Mutating a nanobody against a cyanobacterial serine esterase

The target is a serine esterase from Cyanophyceae, possibly a single domain of the full protein.

Target sequence: MYQGLAESRQLLIDWLQSLESTTGVPLSRTILSGFSQGGAMTLDVGLNLPLAGLIVMSGYLHPDVETTTKSSFPPTLIMHGRNDEVVPLQAALKARETVESLGVATEYHEFDMGHEISPQMLEVLRNFVVNAIG

Starting nanobody (VHH), numbered sequentially along the chain: QVQLVESGGGSVQPGESLRLSCQASGRIDNLDVMAWYRQAPGKQRELVARISIYGFTKYGDSAWGRFTISRDNTRNTVYLQMTSLNVEDTAVYYCNGANFNIFSSEKKDDYWGRGTQVTVSS

The two are predicted to dock like this:
């Protein structure tokens, strides 16, 4: 039995790359989003694919993420609760700092909330999606 | 029902070490956060250390540098390795575990153990 970040990473990549043939929608019109661990996978995998955008909710950046030398990355939205006890705000700030240093166009929002998705996030989400593919 | 059972407490001399364990049992996947709190007689309960399901830690001021929290998600167990113990560490140590509601700022579940006594005296 094979369990690990590297295997999970590759499985998600393979699945995403198959979406164009199974749906008819190109990756350049596809937004990847995730919450918590899913947010970490969104950054981990999504930065290296030609996606329309990445949405990271209460996520973090894995320490072993391959930071490539390529010249363009999907625009990225990071949203996080200031009082998050599961993924501390510092993890979001570090993730932001890292991806900005790579040249990623990054939109960052903090909310007065914990490890959660709240209604005030929905307007930011909607605007990001419309701008990315609208 | 989730039950938190602490073990590893006892009496030691100043400068010695102890390792506390807390196992979560019952109908439960891993808890979002597990923590150790302590309460000395006549004092308020205070955070000693907290660790999330993803391994992020936070230490209370009294524990920083001397105590290490860790967890084993395959056993639903949290540990507190305490070193360089002194008389001020004498307290009942409580295991805490919590889940959070993804659509609310409130804890969905909040579980507490019965506590284990740690006594440091010469």
């Amino acid at each position: 039995m094979y369990q690990g970040l590297a295997e999970s990473r590759q499985l998600l990549i393979d699945w995403l790359q198959s979406l164009e043939s199974t749906t008819g929608v190109p990756l350049s019109r596809t937004i990847l989003s995730g919450f918590s661990q899913g947010g970490a996978m969104t950054l981990d995998v999504g930065l290296n694919l030609p996606l329309a955008g990445l949405i990271v909710m209460s996520g973090y950046l894995h320490p072993d993420v391959e930071t490539t030398t390529k010249s363009s990355f999907p625009p990225t939205l990071i949203m996080h609760g200031r009082n998050d006890e599961v993924v501390p705000l510092q993890a979001a700030l570090k993730a932001r700092e890292t991806v900005e240093s790579l040249g990623v166009a990054t939109e960052y929002h903090e909310f007065d909330m914990g490890h959660e998705i709240s209604p005030q996030m929905l307007e930011v989400l909607r605007n990001f999606v419309v701008n990315a593919i609208g | 029902q989730v039950q938190l059972v602490e073990s590893g407490g006892g009496s030691v001399q100043p400068g010695e070490s102890l390792r506390l364990s807390c196992q979560a049992s019952g109908r439960i996947d891993n808890l979002d956060v597990m923590a150790w709190y302590r309460q000395a007689p006549g004092k308020q309960r205070e955070l000693v250390a907290r660790i999330s399901i993803y391994g992020f830690t936070k230490y209370g001021d009294s524990a920083w540098g001397r105590f290490t929290i860790s967890r084993d998600n395959t056993r639903n167990t949290v540990y507190l390795q305490m070193t360089s113990l002194n008389v001020e560490d004498t307290a009942v140590y409580y295991c805490n575990g919590a889940n959070f509601n993804i659509f609310s700022s409130e804890k969905k579940d909040d579980y507490w153990g019965r506590g284990t006594q740690v006594t440091v005296s010469s």

The site is mostly loop. One part comprises target E85, V86, V87 and P88, along with S36, Y60 and the helical residues Q37 and A91. The other is the target loop from G114 to I117, with F35 from a strand. All structures and outcomes here come from prediction, and none has been measured in an experiment.

In the starting nanobody, D32 and V33 of CDR1 lie against target V86. CDR2 pairs R50 with target E85, sets S52 against target V86, and spreads Y54 and F56 over target Y60 and V87. CDR3 spans both parts of the site, with F100 on the first and I102 and S105 on the second. Each mutant is made from, and compared with, the best design so far, the incumbent.

The combination of S52D, F100Q and S105G is predicted to bind far more weakly. S52 normally hydrogen-bonds to the backbone of target V86, F100 covers target E85 and V86, and S105 makes a backbone hydrogen bond to target E116. The mutant cannot be placed reliably. A new carboxylate near target E85 is one suspect, and the loss of a hydrophobic ring is another.

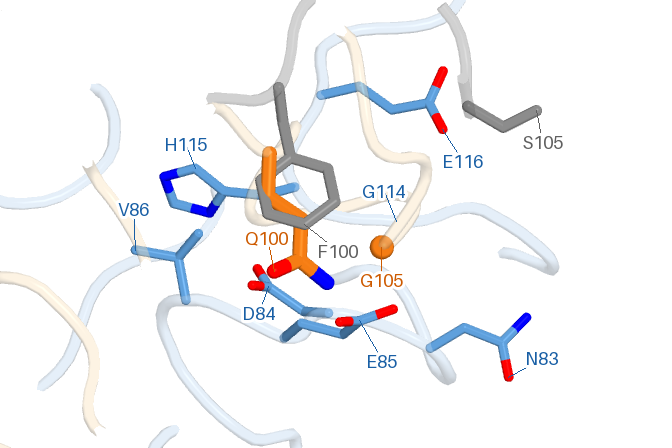
F100Q and S105G laid onto the incumbent's pose near target E85, V86 and E116, with old side chains gray, new ones orange and target residues blue. Only one of the repeated predictions is pictured each time, with dashes for its possible hydrogen bonds; the description keeps to bonds found in a majority of the models.

With D32N, I102G and S105N, the nanobody is expected to be a weaker binder. The backbone hydrogen bonds to target I117 and E116 survive, but glycine gives up the packing of I102 against target F35 and I117, and N32 only grazes target V86. Lost side-chain packing is the likely cost.

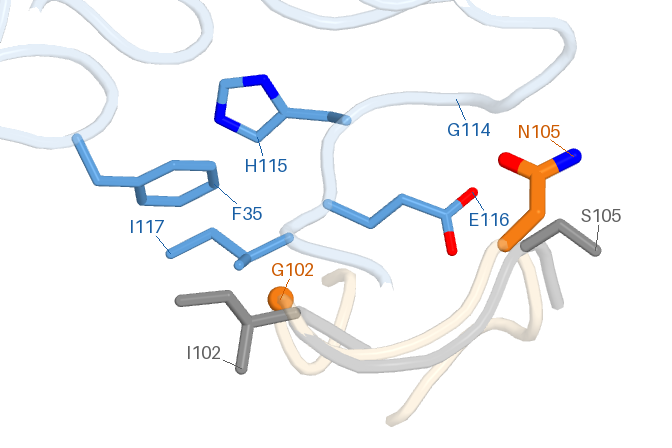
I102G and S105N beside target F35, E116 and I117.

Together, D32E, S52V and S104N are predicted to be severely damaging. No dependable complex emerges. Valine lacks the hydroxyl that S52 offers the backbone of target V86, which seems a likelier cause than the change at S104, a residue that merely brushes target E116. The longer acid at binder position 32 may also contribute.

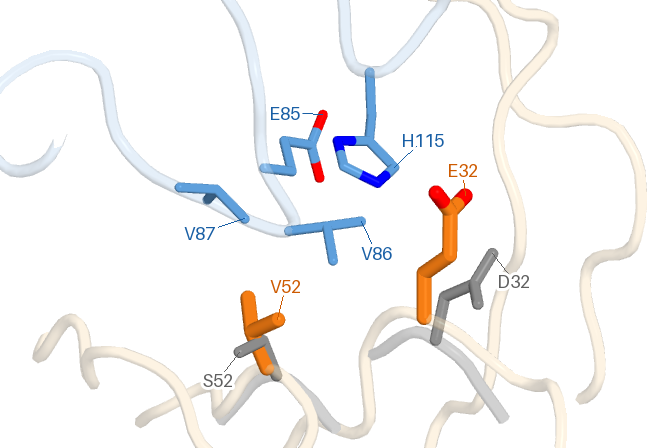
D32E and S52V on the incumbent's pose, near target E85, V86 and V87.

Introducing Y54N, F100L and S104Y is predicted to weaken binding greatly. In the incumbent, Y54 lies across target S36, Q37, Y60, V86 and V87, and hydrogen-bonds to that serine. Asparagine is probably too small and polar to cover this surface, although the mutant's placement is uncertain and the other mutations cannot be cleared.

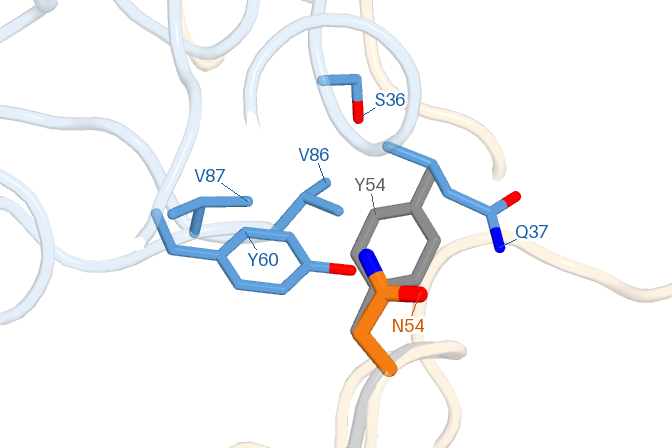
Y54N on the incumbent's pose, among target S36, Q37, Y60, V86 and V87.

The S52E, I102T, F103D mutant is expected to be a much weaker binder. Its own contacts cannot be read with confidence, but the incumbent's geometry would put E52 near target E85 and D103 near target E116. Charge repulsion is plausible at both places, so this says little about threonine at binder position 102.

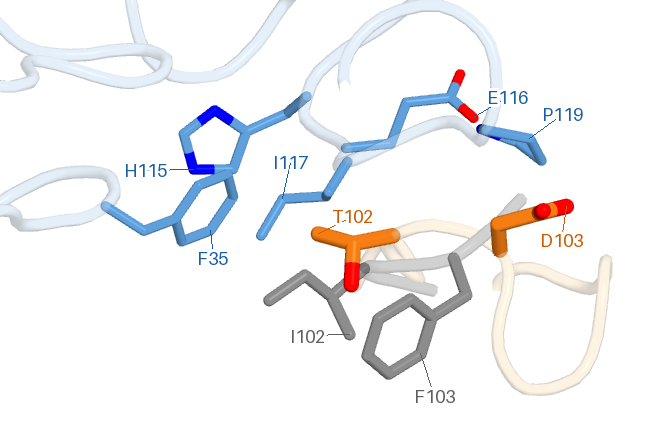
I102T and F103D on the incumbent's pose, near target F35, E116 and I117.

Y54F, N101L and F103W are jointly predicted to be harmless, with no gain, so the incumbent stays. F54 loses the hydrogen bond and packing with target S36 but still covers target Q37, Y60, V86 and V87, suggesting that the ring matters more than the hydroxyl. In CDR3, W103 rests more fully on target I117, while L101 remains peripheral.

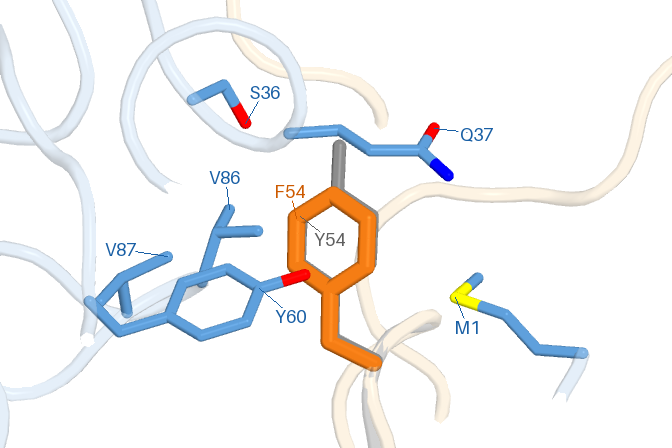
Y54F among target S36, Q37, Y60, V86 and V87.

The pair N101F and S105N is predicted to leave binding about the same, and is not kept. Like the asparagine it replaces, F101 only skims target H115 and E116. N105 retains the backbone hydrogen bond to target E116 and adds packing there, and binder F103 settles onto target I117. These extra contacts bring no evident benefit.

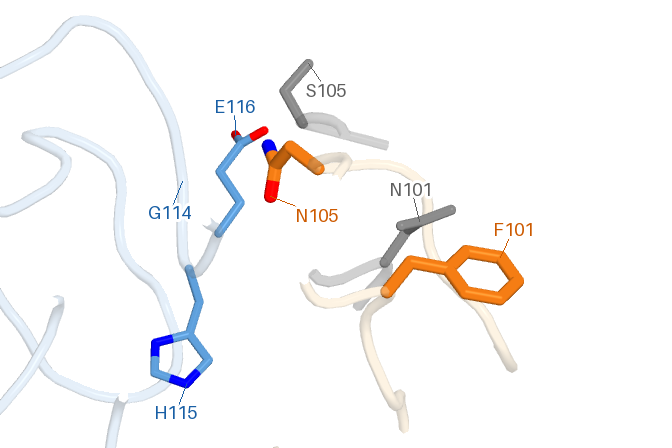
S105N and N101F beside target G114, H115 and E116.

Combining S52D with S104G is predicted to be highly damaging. The nanobody no longer docks convincingly. Since S104 has little contact to lose, suspicion falls on the aspartate, which replaces a hydrogen-bond donor with a negative charge close to target E85. Glycine could also loosen CDR3, so the two effects are not cleanly separated.

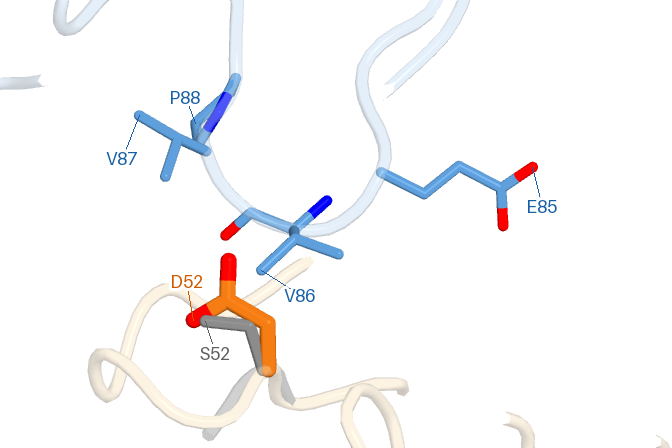
S52D on the incumbent's pose, against target E85, V86, V87 and P88.

A mutant carrying V33R, S52F and Y54S is predicted to bind much more weakly. All three original residues touch target V86, and their replacements yield no trustworthy arrangement. Each change could hurt: a long, charged side chain replaces a compact hydrophobic one, a ring takes the serine's small space, and the broad aromatic contact of Y54 is removed.

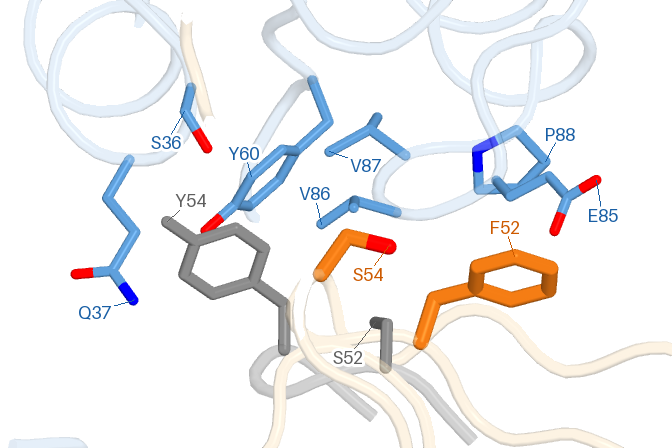
Y54S and S52F near target Q37, Y60, V86 and V87.

R50N, S52W and F103I together are predicted to weaken binding sharply. Asparagine cannot reproduce the salt bridge from R50 to target E85, and tryptophan is unlikely to fit where S52 meets target V86. With the complex poorly defined, I would suspect these CDR2 changes ahead of the loss of F103, whose contacts are faint.

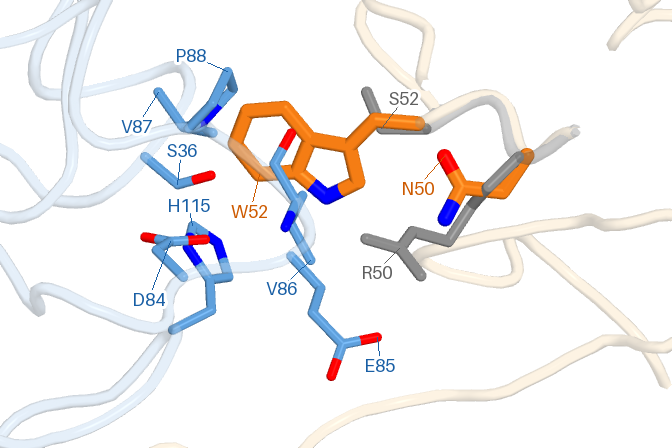
S52W and R50N on the incumbent's pose, near target E85, V86 and V87.

Making D32I, F103L and S105K is expected to give a weaker binder. I32 still lies against target V86, but neither L103 nor K105 holds a lasting contact. Lysine might look like a good partner for target E116, yet no salt bridge forms and the existing backbone hydrogen bond disappears. Disengagement of this stretch of CDR3 probably explains the decline.

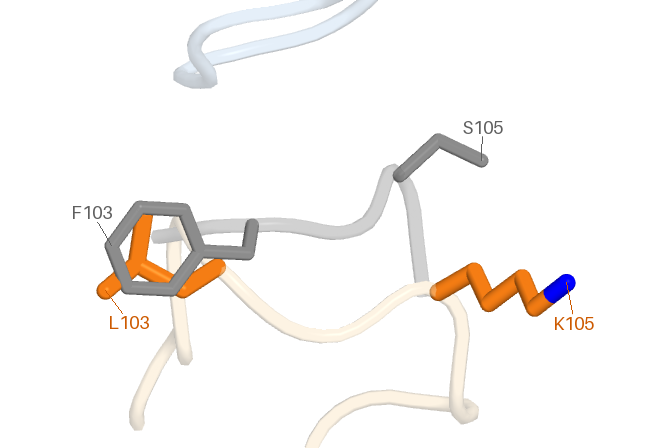
S105K and F103L, with the incumbent laid onto the mutant's pose.

The pair I102T and K108R is predicted to strengthen binding, and this mutant becomes the incumbent. Threonine, branched like isoleucine, preserves the packing on target F35 and I117 and the main-chain hydrogen bond with the latter. Where K108 has no stable partner, R108 forms a salt bridge to target E85, which is now held by both CDR2 and CDR3. Binder F103 also closes onto target I117, and S105 gains packing and a further hydrogen bond with target E116, while binder D32 loses its packing on target V86. The new bridge is an attractive explanation, but neither mutation is tested alone.

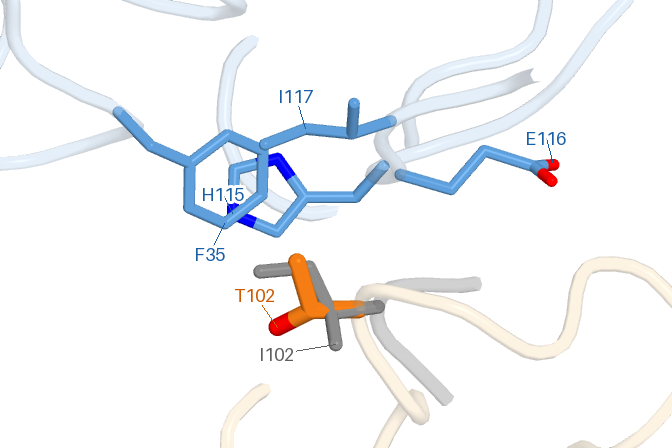
I102T beside target F35, H115, E116 and I117.

On this background, S52Y, Y54N and T102E are predicted to be very damaging. There is no reliable pose to inspect. Presumably tyrosine crowds target V86 while asparagine uncovers target Y60 and V87, and glutamate brings a charge to the hydrophobic patch formed by target F35 and I117.

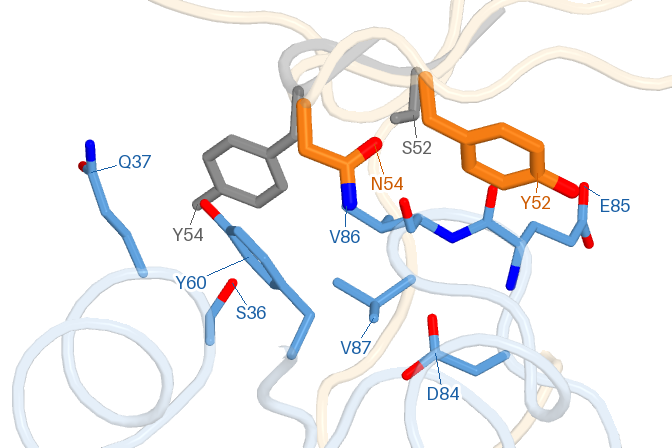
Y54N and S52Y on the incumbent's pose, near target Q37, Y60, V86 and V87.

The adjacent CDR2 mutations S52N, I53M and Y54H are expected to make a far weaker binder. I53 hardly reaches target V86, so its neighbours are the likelier reason that no clear binding mode remains. Asparagine can hydrogen-bond and histidine is aromatic, but they may lack the small size of serine and the broad nonpolar face of tyrosine, respectively.

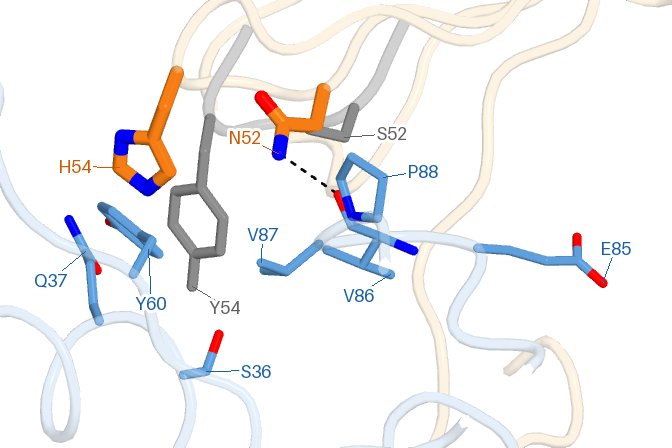
Y54H and S52N near target Q37, Y60, V86 and V87.

With L31F, Y54F and S104N, the nanobody is predicted to bind more tightly, and all three mutations are carried forward. F54 keeps the ring's packing without the hydrogen bond to target S36. F31, in CDR1, makes no persistent contact, and N104 stays at the fringe of target E116. The visible gain is a hydrogen bond from binder S105 to the backbone of target G114. A subtle change in loop shape is possible, but the mutated residues' own contacts do not explain the improvement.

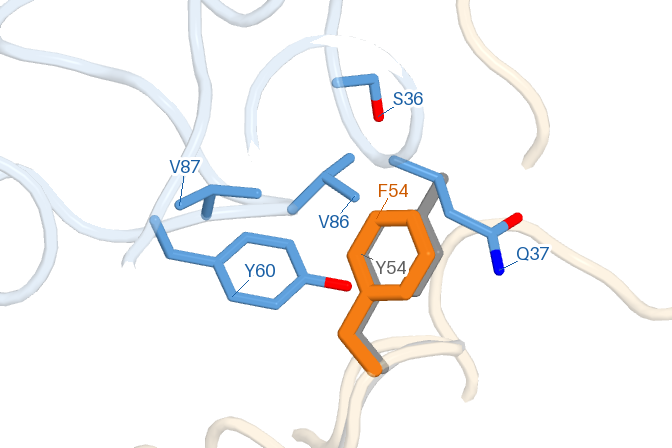
Y54F with target S36, Q37, Y60, V86 and V87.

Adding V33M, I53V and F103Y is predicted to weaken binding. V53 and Y103 behave much like their predecessors, but M33 keeps only the contact with target E85 and lets go of target V86. Binder F56 also loses its packing on target Y60, as does binder F100 on target E85. The longer methionine may be shifting the surrounding interface.

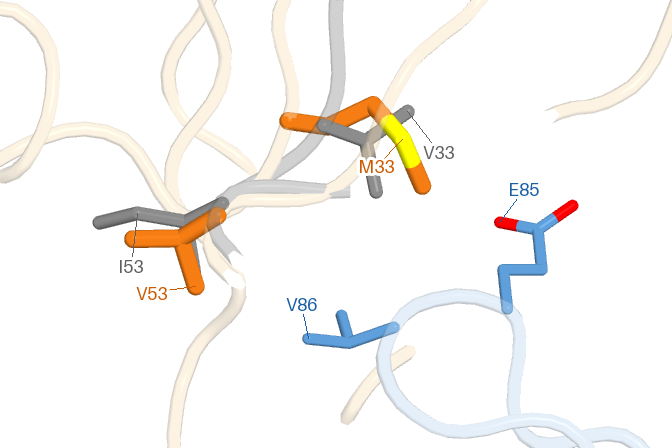
V33M and I53V beside target E85 and V86.

The set V33L, F100I and F103W is predicted to be advantageous, and gives a new incumbent. L33 lies against both target E85 and V86, consistent with a branched aliphatic side chain suiting this spot, and W103 presents a larger ring to target I117. I100 makes only glancing contact with the surface that F100 covers, so an aromatic residue is apparently dispensable there. The contacts do not reveal which mutation supplies the gain.

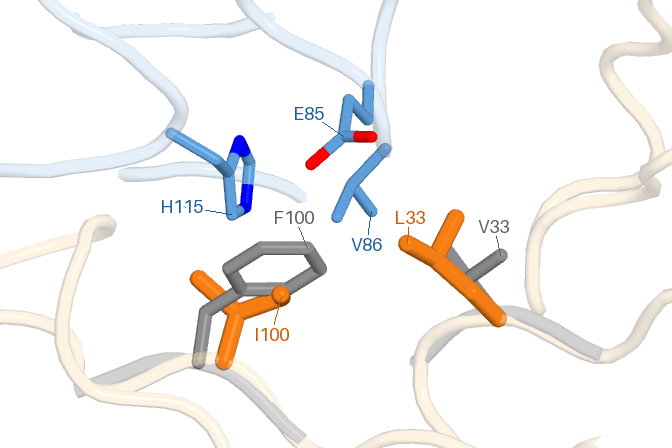
V33L and F100I beside target E85, V86 and H115.

R50K with F56Q is predicted to weaken binding drastically. The mutant finds no convincing position on the target. Lysine keeps the charge of R50 but may lack the reach and geometry to pair with target E85, and glutamine is a poor substitute for a ring lying across target Y60, V87, P88 and A91. Either loss, or both, could be responsible.

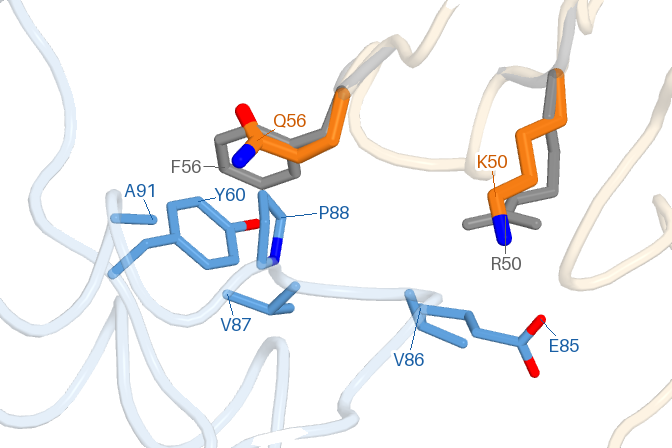
F56Q and R50K on the incumbent's pose, near target Y60, E85, V87, P88 and A91.

The best design overall carries L31F, V33L, Y54F, F100I, I102T, F103W, S104N and K108R. It is expected to be a much stronger binder than the starting nanobody, and its interface is modelled with confidence.

Final sequence: QVQLVESGGGSVQPGESLRLSCQASGRIDNFDLMAWYRQAPGKQRELVARISIFGFTKYGDSAWGRFTISRDNTRNTVYLQMTSLNVEDTAVYYCNGANINTWNSEKRDDYWGRGTQVTVSS

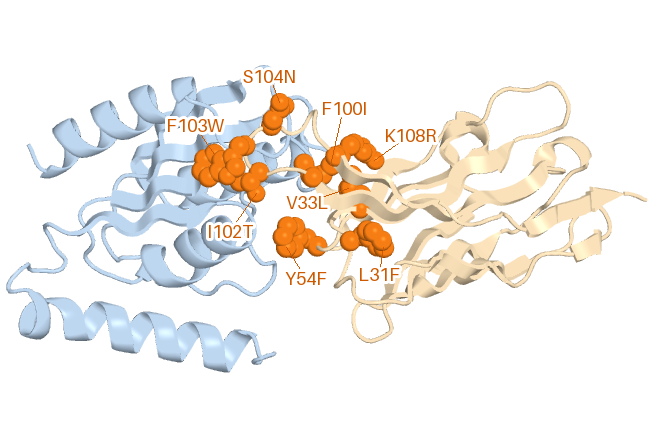
The whole final complex, with the target pale blue, the binder pale orange and side chains that differ from the start as orange spheres.

For this target, the predictions favor a binder anchored through CDR2. They favor serine at position 52, hydrogen-bonded to the backbone of target V86: every mutant that replaces it fares far worse, though each carries other changes too. Beside it, tyrosine or phenylalanine at 54 and phenylalanine at 56 cover the hydrophobic surface around target Y60 and V87. Arginines at binder positions 50 and 108 meet target E85, and valine or leucine at 33 fits against target E85 and V86.

In CDR3, the favored designs have threonine or isoleucine at 102 against target F35 and I117, an aromatic residue such as tryptophan at 103, and serine at 105 hydrogen-bonding to target G114 and E116. The changes to avoid, judging from the combinations modelled, are added bulk or charge at binder position 52, smaller polar residues at 54 or 56, replacement of R50, glycine at 102, lysine at 105, and new acids near target E85 or E116.